Scientist: The target is a putative aspartyl protease from Mucilaginibacter, possibly a single domain of it, and the binder is a nanobody.

Target sequence: MSYNLKVLTNGLVICEISVVNPGTGKTATCNALIDTGAEITLLCPSVFDELEFNDNQLAEGGTSSLDGDGKSKVAIVDMKLPSTNWTSFRTLVYRKDISKRVEYDAIIGVNILRNYQFVYHGAKKTAWLDEV

Starting nanobody: QVQLVESGGGLVQAGGSLRLSCAASGSISGIEGVGWYRQAPGKQRDFLAVIDALGNTYYADSVKGRFTISRDNAKNTAYLQMNSLKVEDTAVYYCAAVVATRPGYEYWGQGTQVTVSS

Where does it sit?

Colleague: Across a surface of strands bearing the target's Ala59, Glu60, Val74, Ile76, Arg90, Leu92 and Tyr94, bordered by Glu39 in a loop and Asn56, Asn111 and Arg114 in helices. Nanobody numbering is sequential along the chain. All structures and binding outcomes here are predictions, with no affinity measurements behind them.

Scientist: Each trial mutates the incumbent, the best nanobody so far. What comes of p.Glu32Asn, p.Tyr59Lys and p.Ala100Thr?

Colleague: The predicted effect is neutral. In CDR1, Glu32 hydrogen-bonds to the target's Thr91, Asn111 and Leu92 backbone, whereas Asn32 only rests against Asn111. In CDR3, Thr100 keeps a hydrogen bond to target Asn115 and adds contact with Phe89, perhaps compensating. CDR2 position 59 retains its backbone bond to target Glu60. None is kept.

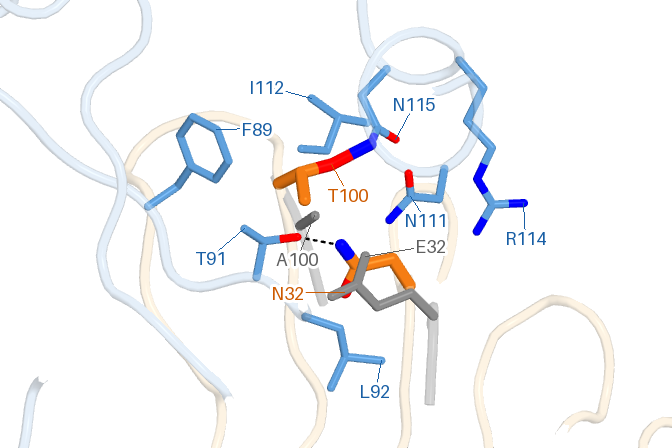
p.Ala100Thr and p.Glu32Asn near Phe89, Thr91, Asn111 and Asn115, with old side chains gray, new ones orange and target residues blue. These views use one predicted model apiece and draw its polar contacts as dashes; the discussion ignores those that don't recur across predictions.

Scientist: And p.Leu54Phe with p.Glu106Lys?

Colleague: Again the predicted effect is neutral, so the incumbent stays. The larger ring at CDR2 position 54 reaches past the target's Glu39 to Val110 and Asn111, but reversing the charge at CDR3 position 106 removes a salt bridge to target Arg90. Gain and loss may cancel.

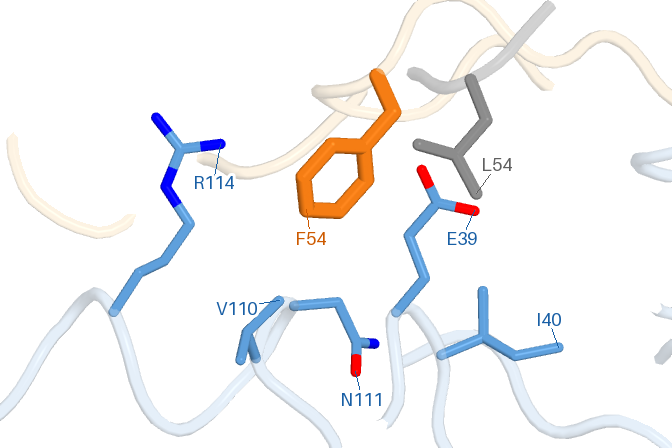
p.Leu54Phe beside the target's Glu39, Val110 and Asn111.

Scientist: What about p.Gly30Leu and p.Glu32Asp in CDR1?

Colleague: The predicted effect is positive, and both mutations carry forward. Asp32 gives up glutamate's hydrogen bonds but forms a salt bridge with the target's Arg114, suggesting that the shorter acid is better placed for that arginine. Gly30 only grazed Arg114, and Leu30 makes no lasting contact, though its contribution is not separated out.

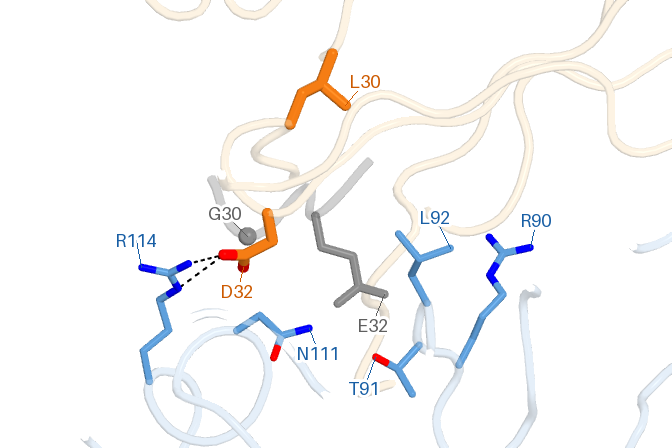
p.Glu32Asp and p.Gly30Leu with the target's Thr91, Leu92, Asn111 and Arg114.

Scientist: Does p.Tyr107Phe change anything?

Colleague: Its predicted effect is negligible, and it is dropped. This CDR3 tyrosine only brushes the target's Arg90, and phenylalanine has no persistent contact, so the hydroxyl seems dispensable.

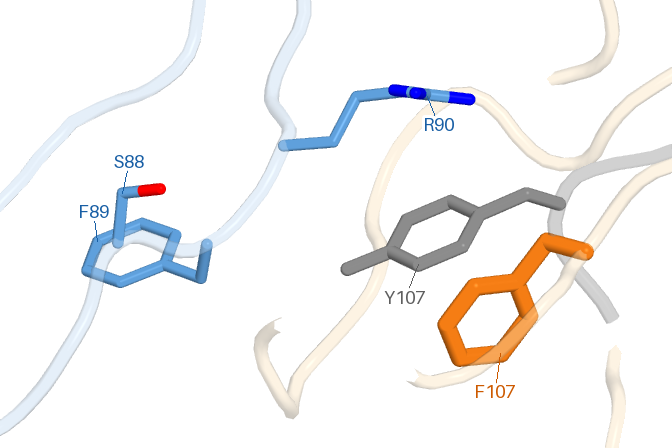
p.Tyr107Phe near the target's Ser88, Phe89 and Arg90.

Scientist: How do p.Tyr59Asp, p.Ala97Ile and p.Val98Gly fare?

Colleague: They have a strongly negative predicted effect. In CDR3, Val98 lay against the target's Ile76 and Leu92 and bonded to the Leu92 backbone; glycine loses all that. Ile97 loses alanine's backbone hydrogen bond to target Arg90, while Asp59 keeps its own to Glu60. Stripping hydrophobic cover and backbone pairing from the strands is a plausible cause, but no single mutation is isolated.

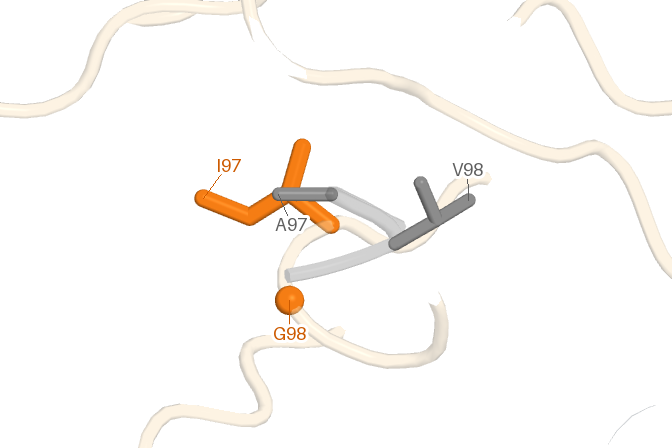
p.Val98Gly and p.Ala97Ile, with the old binder laid onto the new pose and no target residue close enough to draw.

Scientist: Next are p.Thr57Ile, p.Arg102Asn and p.Tyr107Asp.

Colleague: Neutral is the predicted effect, and the incumbent holds. All are marginal contacts before and after: CDR2 position 57 skims the target's Gly61, position 107 skims Arg90, and CDR3 position 102 trades a glancing contact with Val132 for one with Thr87.

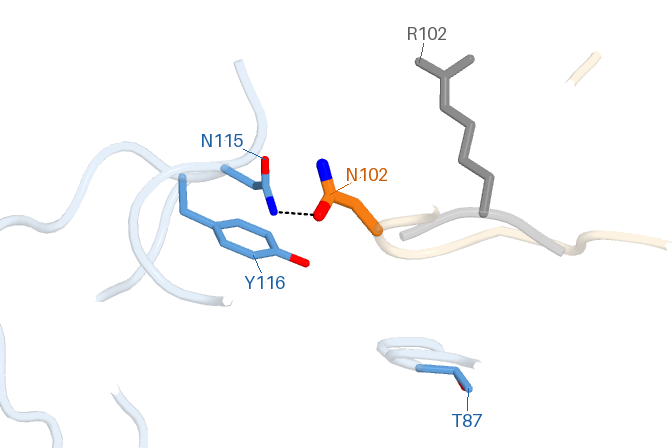
p.Arg102Asn near the target's Thr87, Asn115 and Tyr116, with the old binder laid onto the new pose.

Scientist: What happens with p.Tyr58Phe and p.Pro103Gly?

Colleague: The predicted effect is neutral, so neither stays. At CDR2 position 58, phenylalanine covers the target's Ala59, Glu60, Gly61, Val74 and Tyr94 as tyrosine did, and adds Thr63. The ring appears to matter more than the hydroxyl. In CDR3, Pro103 had no stable contact, and glycine merely grazes target Ser88.

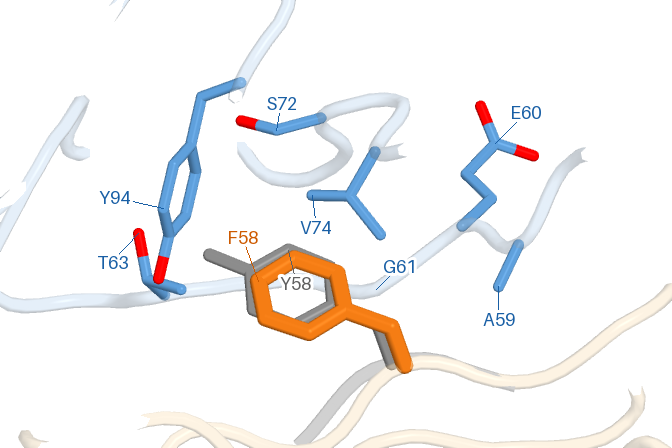
p.Tyr58Phe against the target's Ala59, Glu60, Gly61, Thr63, Val74 and Tyr94.

Scientist: And p.Asp32Ser with p.Tyr59Gly?

Colleague: Here the predicted effect is negative. Serine loses the salt bridge and hardly reaches the target's Asn111 and Arg114. Gly59 preserves the backbone bond to Glu60, so the missing charge is the likelier cause, although glycine could also loosen the nanobody's strand.

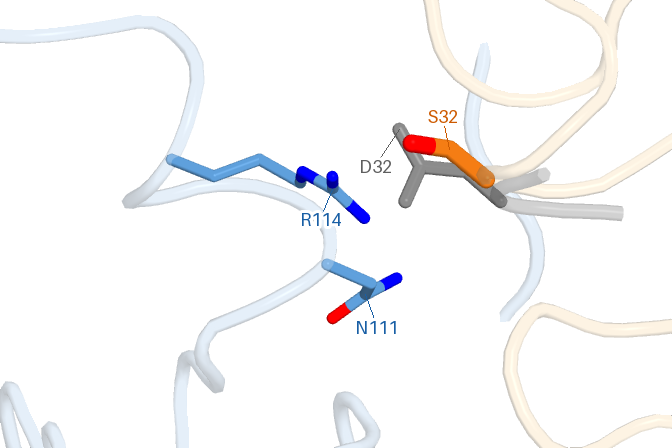
p.Asp32Ser beside the target's Asn111 and Arg114.

Scientist: What does p.Asp32Ile do alone?

Colleague: Its predicted effect is strongly negative. The nanobody can no longer be placed reliably, so new contacts cannot be read. Isoleucine cannot replace aspartate's pairing with the target's Arg114, and presumably suits this polar spot poorly.

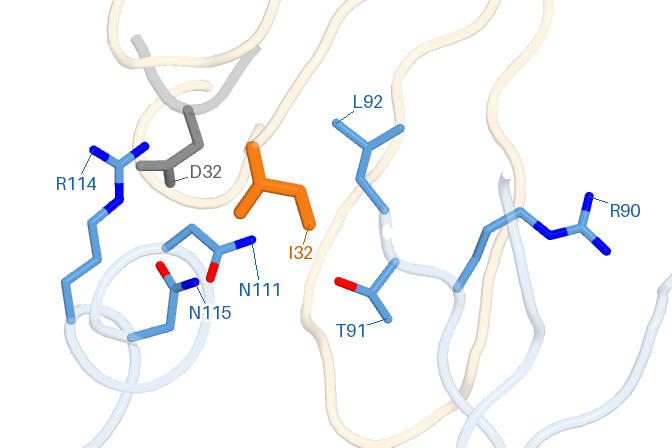
p.Asp32Ile near the target's Thr91, Leu92, Asn111 and Arg114.

Scientist: Then p.Asp32Glu with p.Tyr58Glu?

Colleague: The pair has a large negative predicted effect, and the binding position becomes uncertain. Glu32 was compatible with the starting interface, so suspicion falls mainly on Glu58, which replaces a ring over the target's Val74 and Tyr94 with a charge near the acidic Glu60. Undoing Asp32 may add to the cost.

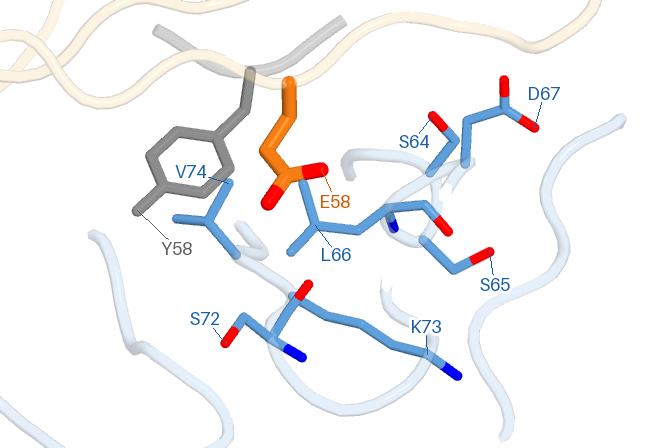
p.Tyr58Glu with the target's Ser64 to Asp67 and Ser72 to Val74.

Scientist: How about p.Val50Gly and p.Tyr59His?

Colleague: The predicted effect is again strongly negative, with no dependable docking. Val50 in CDR2 rested on the target's Leu92, and glycine would leave a gap there. Position 59 bonds through its backbone and accepted lysine earlier, so I suspect the lost valine, though histidine is not tested alone.

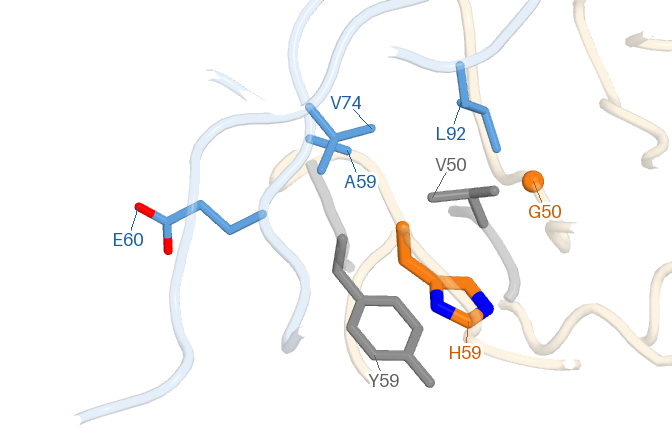
p.Tyr59His and p.Val50Gly near the target's Ala59, Glu60, Val74 and Leu92.

Scientist: What follows from p.Tyr58Phe, p.Thr101Ser and p.Tyr105Glu?

Colleague: A positive predicted effect, and all three enter the incumbent. Phe58 keeps tyrosine's contacts. In CDR3, Thr101 lay against the target's Asn115 and Tyr116, while serine lightly meets Phe89 and Arg90; position 105 stays out of steady contact. The nanobody's Ala100 gains packing with target Phe89 and Ile112, although backbone bonds to Arg90 and Leu92 go. The loop may settle better, but the contacts single out no mutation.

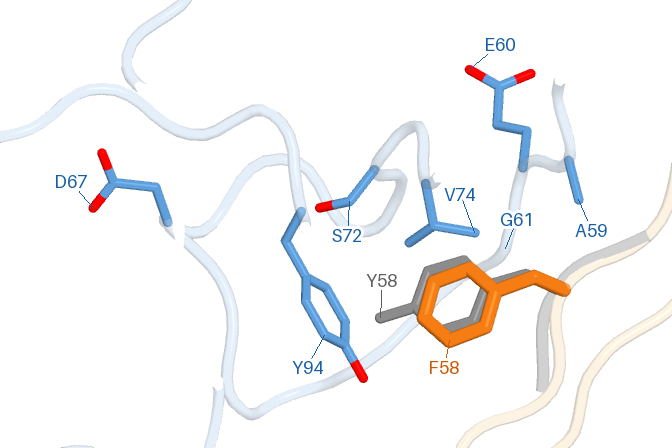
p.Tyr58Phe against the target's Ala59, Glu60, Gly61, Val74 and Tyr94.

Scientist: And p.Asp52Gly, p.Phe58Tyr and p.Arg102Lys?

Colleague: Together their predicted effect is strongly negative. Asp52 in CDR2 hydrogen-bonded to the target's Tyr94, which glycine scarcely reaches. Tyr58 retains the ring contacts, and Lys102 exchanges arginine's salt bridge with target Glu131 for a hydrogen bond to the Val132 backbone. Since Tyr58 and another replacement at 102 were tolerated earlier, losing Asp52 is the leading explanation.

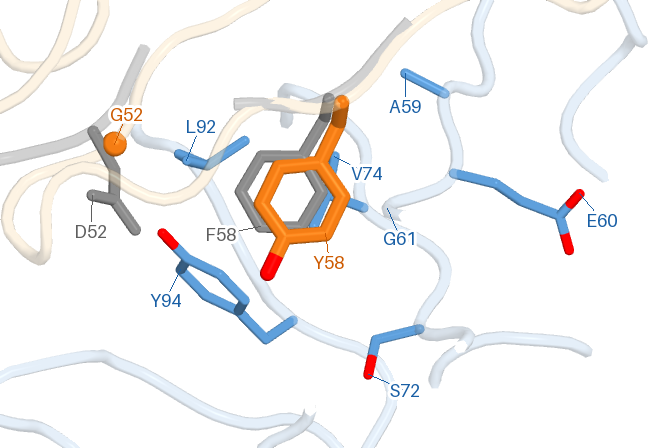
p.Phe58Tyr and p.Asp52Gly near the target's Ala59, Val74, Leu92 and Tyr94.

Scientist: What about p.Tyr59Leu by itself?

Colleague: The predicted effect is neutral, and tyrosine stays. The bond to the target's Glu60 survives, as expected when main-chain atoms make it. Elsewhere, the nanobody's Glu106 loses its salt bridge to Arg90 without evident cost.

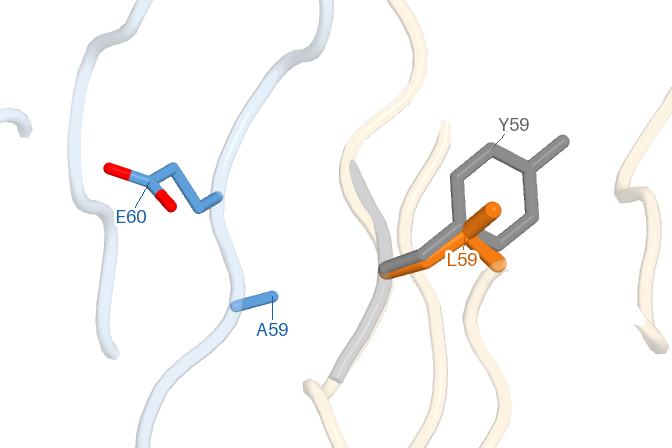
p.Tyr59Leu beside the target's Ala59 and Glu60.

Scientist: And p.Phe58Asp with p.Tyr59Phe?

Colleague: Their predicted effect is strongly negative, leaving no trustworthy arrangement of the complex. The change at 59 is conservative and leaves the backbone available. Asp58, like Glu58 before it, removes the ring from the target's Val74 and Tyr94 and brings an acid near Glu60, so it probably does the damage.

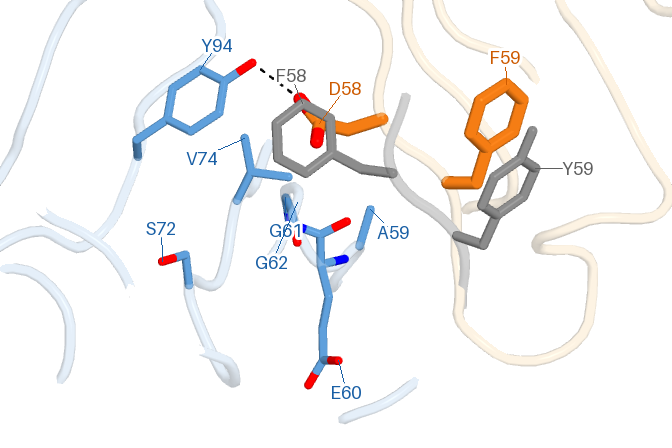
p.Phe58Asp and p.Tyr59Phe near the target's Ala59, Glu60, Val74 and Tyr94.

Scientist: What of p.Asp32Ile, now with p.Tyr59Arg?

Colleague: The predicted effect is negative, though less so than for isoleucine in the earlier incumbent. Ile32 finds the target's Thr91 but forfeits the Arg114 salt bridge, while Arg59 keeps the backbone bond. Nonpolar contact seems a poor substitute for that charge pair.

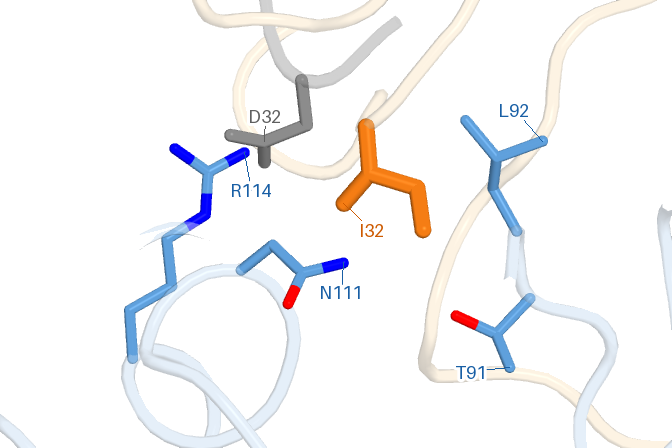
p.Asp32Ile among the target's Thr91, Leu92, Asn111 and Arg114.

Scientist: How does p.Arg102Pro fare?

Colleague: Its predicted effect is positive, and it joins the incumbent. The salt bridge to the target's Glu131 disappears, and proline only brushes Ser88. However, the nanobody's Ala100 trades packing with Phe89 and Ile112 for a backbone bond to Arg90, and Ser101 hydrogen-bonds to the Ser88 backbone. Proline restricts backbone rotation, so it may hold CDR3 in a shape that pairs with this strand.

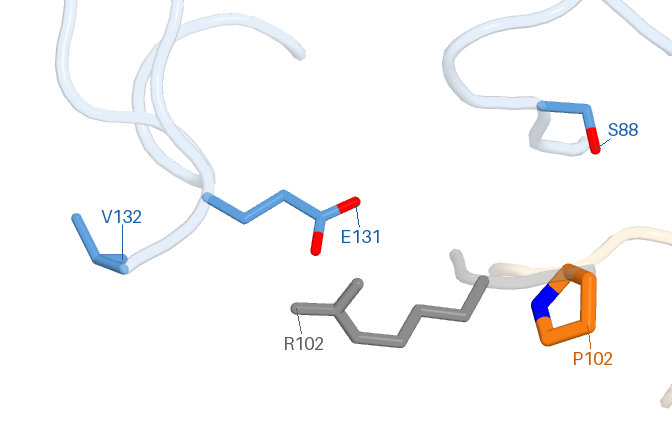
p.Arg102Pro with the target's Ser88, Glu131 and Val132.

Scientist: And p.Leu54Trp, p.Tyr59Leu and p.Ser101Ala?

Colleague: The predicted effect is negative. Trp54 keeps leucine's contact with the target's Glu39 but loses Ile40. Ala101 loses serine's bond to Ser88 and contact with Phe89, and the nanobody's Pro103 comes away from Asp78, Ser88 and Phe89. Leu59 keeps its backbone bond and was neutral alone, so the bulky tryptophan, the missing hydroxyl or both are probably responsible.

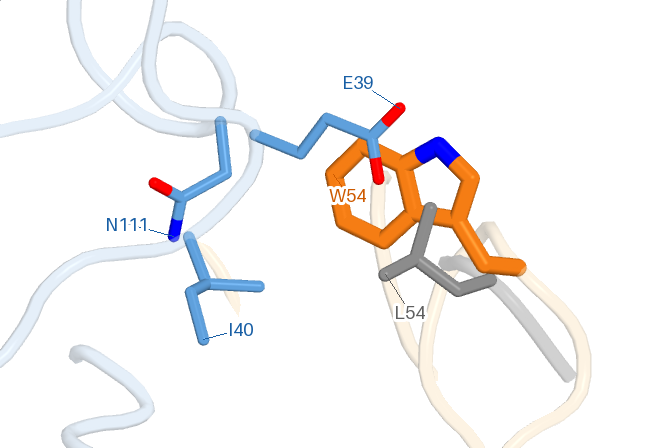
p.Leu54Trp beside the target's Glu39, Ile40 and Asn111.

Scientist: Which design comes out best overall?

Colleague: The one carrying p.Gly30Leu, p.Glu32Asp, p.Tyr58Phe, p.Thr101Ser, p.Arg102Pro and p.Tyr105Glu. Relative to the start, the predicted effect is strongly positive, and the interface is modelled with confidence.

Final nanobody: QVQLVESGGGLVQAGGSLRLSCAASGSISLIDGVGWYRQAPGKQRDFLAVIDALGNTFYADSVKGRFTISRDNAKNTAYLQMNSLKVEDTAVYYCAAVVASPPGEEYWGQGTQVTVSS

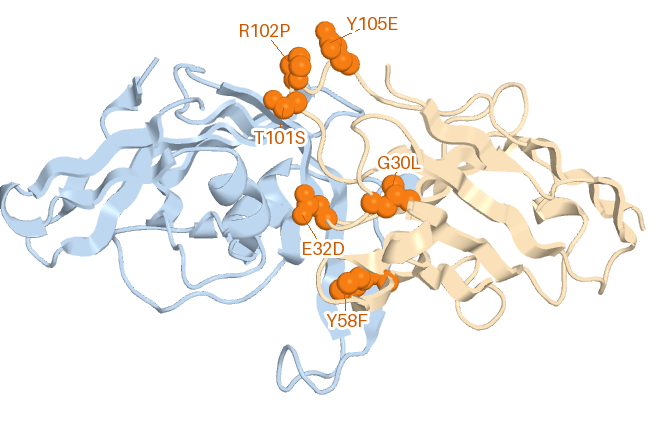
The whole final complex, with the target pale blue, the binder pale orange and side chains that differ from the start as orange spheres.

Scientist: So what does this target want from a binder?

Colleague: The predictions favor a hydrophobic centre with well-placed polar partners around it. The nanobody's position 58 suits an aromatic ring over the target's Ala59, Val74 and Tyr94, while Val50 and Val98 cover Leu92 and Ile76. Asp32 supplies a short acid for target Arg114, and Asp52 a hydrogen-bond acceptor for Tyr94. In CDR3, Ser101 and Pro102 appear to support bonding along the target strand from Ser88 to Arg90. Framework Phe47, never varied, bonds to the Asn56 backbone and contacts Leu58 and Ile76.

Position 59 works through its backbone and, like 107, allows some freedom. The predictions argue against serine or isoleucine at 32 and, from combined mutations only, against acids at 58 and glycine at 50, 52 or 98. Nor do they favor keeping every salt bridge: the one from position 102 is worth giving up for a loop that appears to fit better.